# Mutating a minibinder against a DUF5753 protein

The target was a DUF5753 domain-containing protein from Cryptosporangium.

Target sequence: MALARESKERAWWQGYDIDATYRTLIGLESAATAISDYQPFSLPGLLQTPDYARAVLRGMGEKRTEPEIEEQVSLRMARQQILDRDDPPYLSFIIDEAATRRLIGGREVMVRQLGTVLAVAERPNVSVQVIDYEAGAHPALPGNFGIVEIEDSAASGIVFVEGHQGDFYLEGAADLKRYRRIFDQLRSIALSPNKSLEFVAAVRDQIRTPEVH

Starting binder sequence: MSEKRLKRLRKAEEMLEELLKEKQAIAEEARESGDREGLKKAAKAIRMLRRLLKMVRERIEKIREES

Predicted starting complex, target first:
């Protein structure tokens, strides 16, 4: 039967990898015991406010209607329910200084967004660290990645990567071991958690009260 | 404990199975209509979803054996 084919075929296969990627990620994160997320350009999706997420999606320049943008914002917000789960995963975020400074959505949106990062970081299951510009080169210069672990042991997990060619997962043991090693290196290169929160708070204050004429 | 973890894994399995069926239907429609690019994308997604399903199912089985 091809009744849904023409109306759904364009929506399904043209944009489906993005939708499928988010739905896949939501499913895997719902079973997660730990999540590690490195973001060089924008703030991690699990930390985004709706206004920030909307600004990101609009800025990416893809053909999207406003209802499609709102659907993707809603999916991103639904993902965040894992933070309030009875047995939440341990969440480790490492973000680049650039992601704290880019005024996605403008100053007011960014001030609120950085405030949310600080608030979420107060949770005992959440760690936020910043790699400042003084750190120089590091192993994650090629780009973002996340690690979703679904076992208590280090034996099983997947790597999630967002890219211009589409999003993808790496599930092989060798890839998982490599990306875990990279993330551990980033933890040691980044500012400590306390210094990172001081950094984020200082950037938020600078955005709120700029010092230049 | 194990019961909560198993419930979460089965929910993840259900979501992945749904996505796999959707991609399989898309692949069949692309083949019928001669859409080579659509078939390529769907086939790639099917391979990824099968690998993810295998991982989730293996974990479910390990938990069941430990119970």
């Amino acid at each position: 039967m091809a009744l849904a084919r023409e109306s759904k075929e364009r929506a399904w296969w043209q944009g489906y990898d993005i939708d499928a990627t988010y739905r896949t990620l939501i499913g895997l994160e719902s079973a997660a015991t730990a999540i590690s997320d490195y973001q060089p350009f924008s703030l991690p999706g699990l930390l985004q406010t709706p206004d920030y997420a909307r600004a990101v999606l609009r800025g990416m320049g893809e053909k999207r209607t406003e209802p499609e943008i709102e659907e993707q914002v809603s999916l991103r917000m639904a993902r965040q329910q894992i933070l309030d789960r009875d047995d939440p995963p341990y969440l480790s975020f490492i973000i680049d200084e650039a992601a704290t400074r880019r005024l996605i959505g403008g100053r007011e949106v960014m001030v609120r967004q950085l405030g949310t990062v600080l608030a979420v970081a107060e949770r005992p299951n959440v760690s936020v660290q910043v790699i400042d510009y003084e750190a120089g080169a590091h192993p994650a210069l090629p780009g973002n990645f996340g690690i979703v672990e679904i076992e208590d042991s280090a034996a099983s997990g997947i790597v999630f990567v967002e890219g211009h060619q589409g999003d993808f997962y790496l599930e092989g043991a060798a890839d998982l071991k490599r990306y875990r090693r990279i993330f551990d290196q980033l933890r040691s290169i980044a500012l400590s958690p306390n210094k990172s929160l001081e950094f984020v708070a200082a950037v938020r204050d600078q955005i709120r009260t700029p010092e230049v004429h | 404990m194990s019961e909560k973890r198993l419930k979460r894994l089965r929910k993840a399995e259900e979501m992945l199975e749904e996505l796999l069926k959707e991609k399989q239907a898309i692949a069949e429609e692309a083949r019928e209509s001669g859409d080579r690019e659509g078939l390529k994308k769907a086939a790639k997604a099917i391979r990824m979803l099968r690998r993810l399903l295998k991982m989730v199912r293996e974990r479910i089985e390990k938990i069941r054996e430990e119970s």

All structures and outcomes here were computed, not measured in an assay.

## E29D and M55N

The interaction made by the E29D/M55N variant roughly kept the predicted strength of the starting design. E29D shortened an acidic side chain in helix 1, and M55N put a polar amide in helix 2. Neither design could be placed reliably on the target, so there were no contacts to compare. The start remained the current lead.

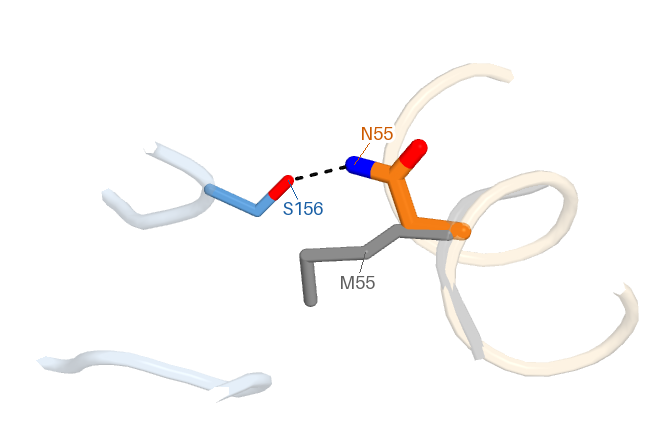
M55N near target S156, with the old binder overlaid on the new pose (old side chain gray, new orange, target residues blue). Throughout, dashed lines are the polar contacts of just the one model drawn; some don't hold up in repeat predictions, and the text doesn't count them.

## A45F and R59T

On this prediction, A45F with R59T made binding much stronger. The binder now had a defined position, with F45 in helix 2 resting against target A20 and T21, and T59 grazing target I150 and E151. The new ring plausibly supplied a nonpolar anchor that alanine was too small to provide, although the mutations were not separated. This variant became the current lead.

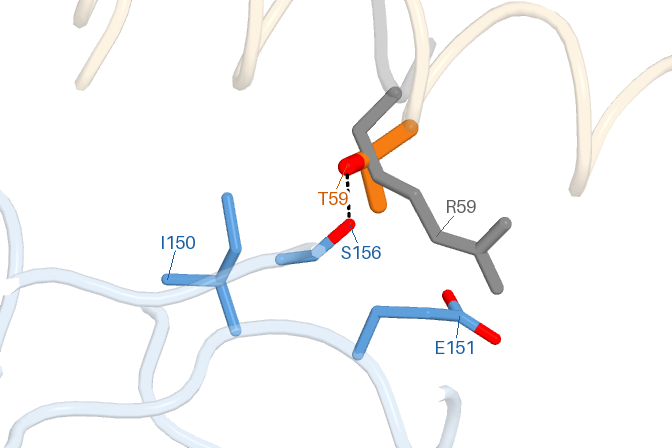
R59T beside target I150, E151 and S156.

## E14R and F45H

In the E14R/F45H variant, predicted recognition of the target was poorer than in the current lead. Position 14 made no stable contact with either side chain. H45 lost target T21 and only brushed target A20, suggesting that a smaller, more polar ring suited this patch less well. Binder L19 also left target A20, and binder K7 and K11 lost salt bridges to target E9. Both mutations were dropped.

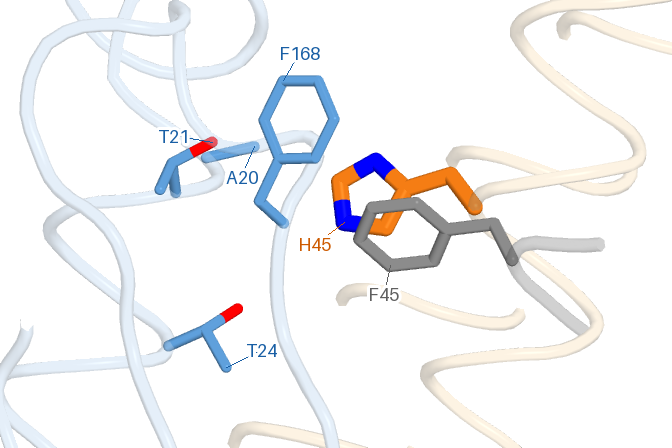
F45H beside target A20, T21, T24 and F168.

## E14D and E22Q

Versus the current lead, E14D/E22Q was predicted to bind worse. Position 14 again had no steady partner. In helix 1, E22 had formed a salt bridge with target R23, whereas neutral Q22 only skimmed target Y16 and R23. Loss of the charge pair was the likelier cause, and the lead was retained.

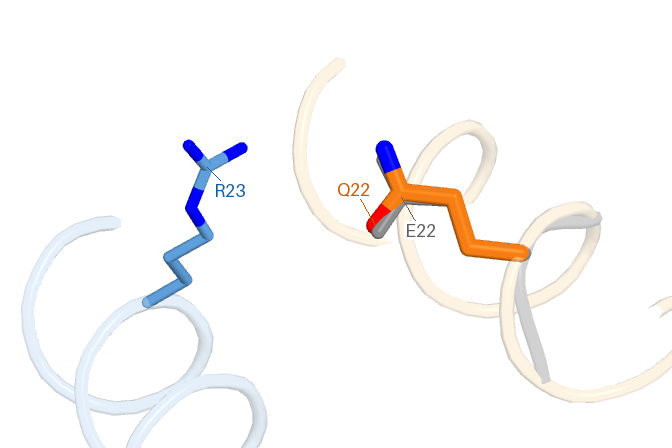
E22Q near target R23, with the old binder overlaid on the new pose.

## M48I, T59D and K62I

In modelled binding, the M48I/T59D/K62I variant was severely impaired. All three mutations lay in helix 2, where M48 had lightly touched target T24, T59 had grazed target I150 and E151, and K62 had lacked a steady partner. Aspartate may have repelled target E151, but the variant had no reliable placement in which to check this. It was discarded.

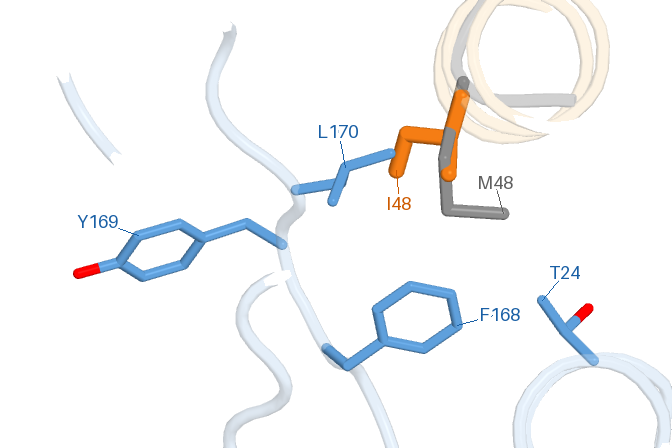
M48I near target T24, F168, Y169 and L170, with the variant overlaid on the earlier pose.

## L9F, F45N and L49I

Relative to the current lead, L9F/F45N/L49I greatly weakened the predicted association with the target. Binder L9 had rested on target A31, F45 on target A20 and T21, and L49 lightly on target T24. No dependable arrangement survived. Exchanging the ring at 45 for a small amide was a plausible cause, though crowding at 9 or branching at 49 could have contributed. None was kept.

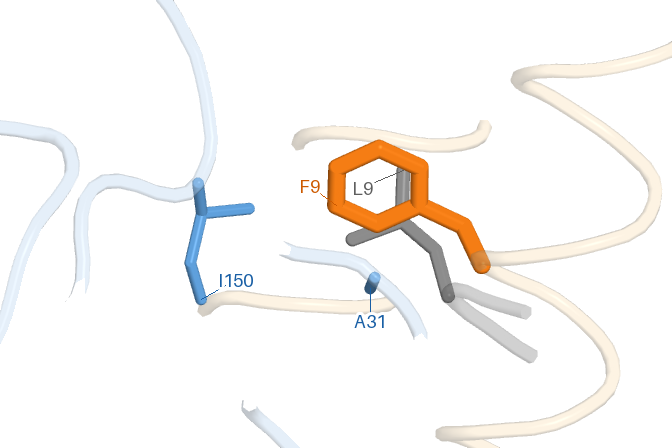
L9F beside target A31 and I150.

## F45Q and V56S

The interaction made by the F45Q/V56S variant lost much of its predicted strength against the current lead. Both mutations made nonpolar contacts in helix 2 polar: F45 had covered target A20 and T21, and V56 had met target I150. The binder could no longer be placed with confidence, perhaps because these side chains offered less nonpolar surface to bury. The lead stood.

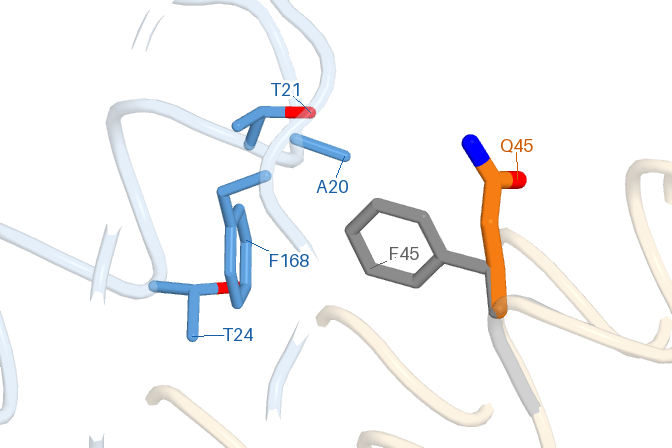
F45Q near target A20, T21, T24 and F168, with the variant overlaid on the earlier pose.

## R8N and M15Y

On this prediction, R8N with M15Y made binding much weaker. In helix 1, R8 had lain against target S30 and the like-charged R85 while pairing with target D87, and M15 had contacted target W13 and R23. The variant had no well-defined position and was set aside. The lost charge pair or the rigid bulk of tyrosine might have been responsible.

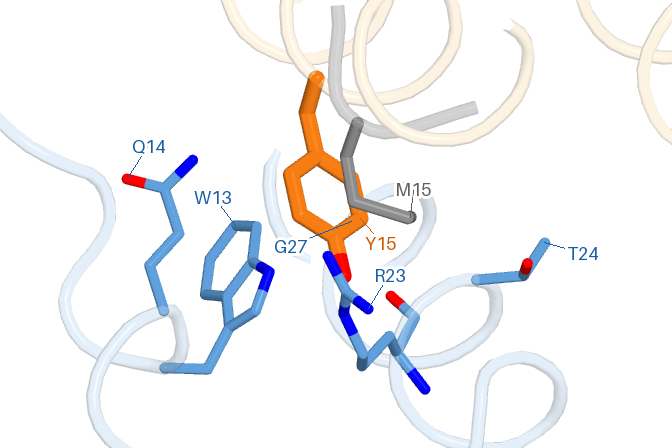
M15Y among target W13, Q14, R23, T24 and G27.

## K7R and L19I

In the K7R/L19I variant, predicted recognition of the target improved over the current lead. I19 kept leucine's contacts with target R23 and T24 but not A20. Along helix 1, M15 exchanged target R23 for I26, and binder L16 gained target T24. R7 had no steady partner, and the salt bridges from binder positions 7 and 11 to target E9 disappeared. Better seating of the helix may have outweighed those losses. Both mutations were carried forward.

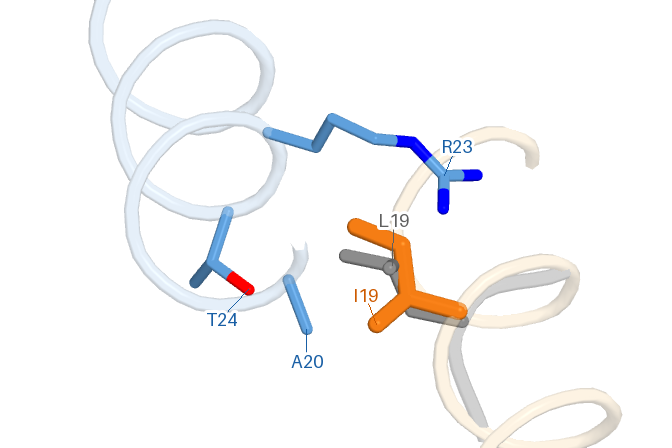
L19I near target A20, R23 and T24, with the old binder overlaid on the new pose.

## R8E and I63M

Versus the current lead, R8E/I63M was predicted to bind worse. E8 still lay against target R85, without arginine's like charge, but lost the salt bridge to target D87. M63 gave up a marginal contact with target E151. Binder K62 replaced R5 as that glutamate's partner, and target A31 gained a backbone hydrogen bond from binder R5 but lost binder L9. An acid at 8 may have been ill suited to the nearby target aspartates. The variant was dropped.

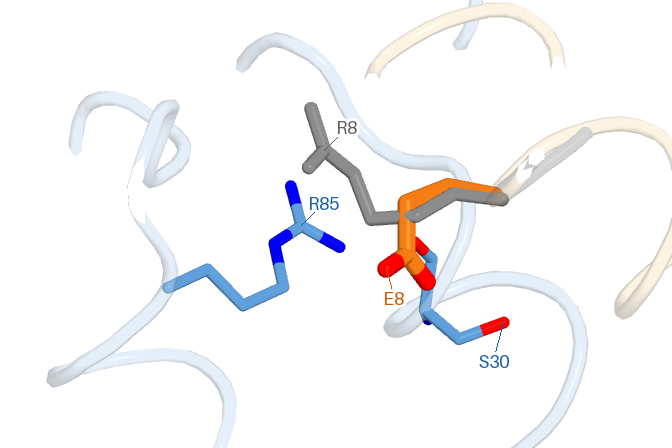
R8E near target S30 and R85, with the old binder overlaid on the new pose.

## E37V and K41T

In modelled binding, the E37V/K41T variant was essentially unchanged. Position 37 in helix 2 had no stable contact before or after. K41 had formed a salt bridge with target D17, which T41 merely brushed. That pair apparently contributed little, as is common when water competes for charged groups. The current lead was retained.

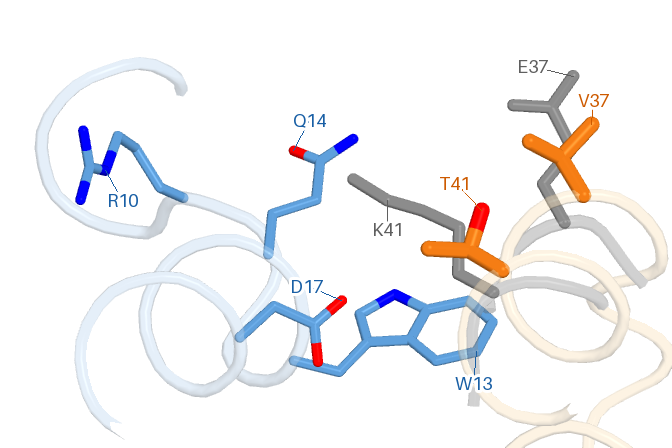
K41T and E37V with target R10, W13, Q14 and D17.

## R8H, I26K and L52F

Relative to the current lead, R8H/I26K/L52F strengthened the predicted association with the target. In helix 2, L52 had reached target L28 and I158; F52 added target T24, Y169 and E171, suggesting that the ring filled this site more fully. H8 stayed against target R85 without the like charge and traded the salt bridge to target D87 for a hydrogen bond to D86. Binder position 26 remained without a steady partner.

Elsewhere, binder K4 lay against target D86 and D87 instead of forming a salt bridge, binder R5 moved from target E151 to the A31 backbone, and binder M55 left target G157. No single mutation could be credited, and all three entered the lead.

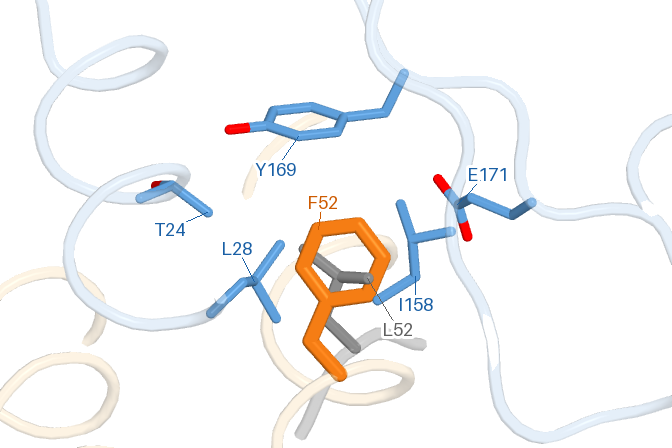
L52F among target T24, L28, I158, Y169 and E171.

## E18P and F52V

The interaction made by the E18P/F52V variant lost predicted strength against the current lead. Of phenylalanine's partners, V52 kept only target L28. Binder R47 replaced R51 in pairing with target E171, binder L16 and M48 gained target G27 and T24 respectively, and binder R5 left target T33. Valine probably underfilled the site, although proline, which had no steady target contact, could also have distorted helix 1. Neither was kept.

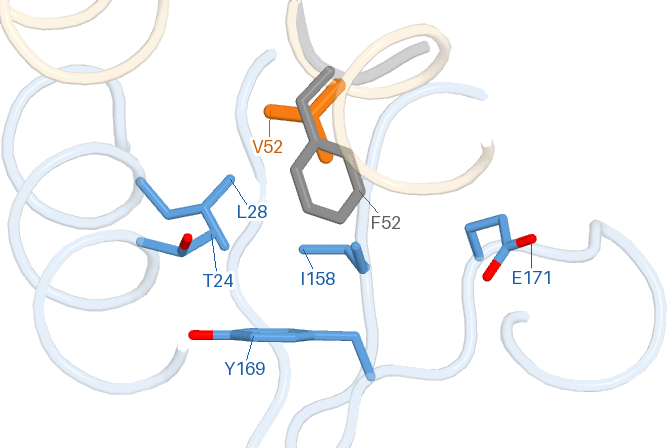
F52V among target T24, L28, I158, Y169 and E171.

## M15F, E18I and K62Y

On this prediction, M15F/E18I/K62Y made binding much weaker. F15 kept target G27 but exchanged target I26 for A11, W12 and W13, while binder position 18 newly reached target Q14. Y62 only grazed target E151, losing lysine's salt bridge, although binder R5 gained one there and binder H8 hydrogen-bonded to target R85. These contacts did not explain so large a decline. The variant was discarded.

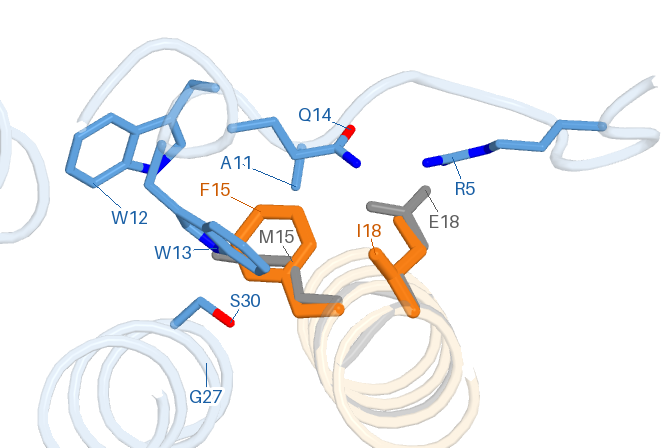
M15F and E18I with target A11, W12, W13, Q14 and G27.

## K4T and V56I

In the K4T/V56I variant, predicted recognition of the target improved over the current lead. T4, near the start of helix 1, kept target D86 but lost D87. I56, like valine, only skimmed target A31. Binder H8 gained a hydrogen bond to target R85, and binder R5 left target T33. These small shifts offered no clear explanation. Both mutations were kept.

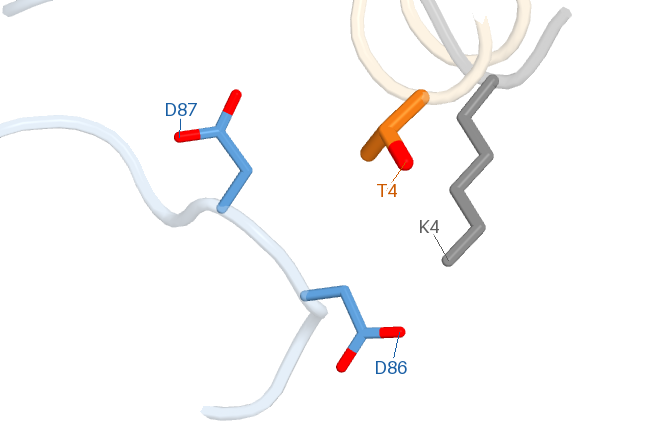
K4T beside target D86 and D87.

## A45F, R59T, K7R, L19I, R8H, I26K, L52F, K4T and V56I together

The best design combined these mutations. Its interface was confidently modelled, and its predicted binding was far better than that of the start.

Final binder sequence: MSETRLRHLRKAEEMLEEILKEKQAKAEEARESGDREGLKKAAKFIRMLRRFLKMIRETIEKIREES

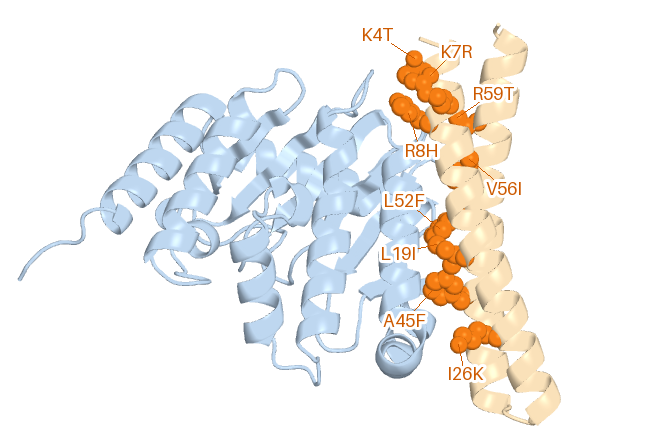
The final complex, with the target pale blue, the binder pale orange and side chains that differ from the start as orange spheres.

The predictions favored a nonpolar core built from both binder helices. In helix 2, F45 covered target A20 and T21, and F52 filled the site around target L28, I158 and Y169, supported by binder M48, L49, M55 and T59. In helix 1, nonaromatic L9, A12, M15, L16 and I19 followed the target helix from R23 to A31.

Around this core, the predictions favored complementary polar groups: an acid at binder 22 for target R23, bases at binder 23, 51 and 62 for target D17, E171 and E151 respectively, and hydrogen bonds from binder R5 to the target backbone and from binder H8 to target R85 and D86.

They argued against polar residues at binder 45, a small residue at 52, aromatics at 15, asparagine or glutamate at 8, and removing the charge at 22 or 62. Each caution remained an inference, because every such mutation was accompanied by others.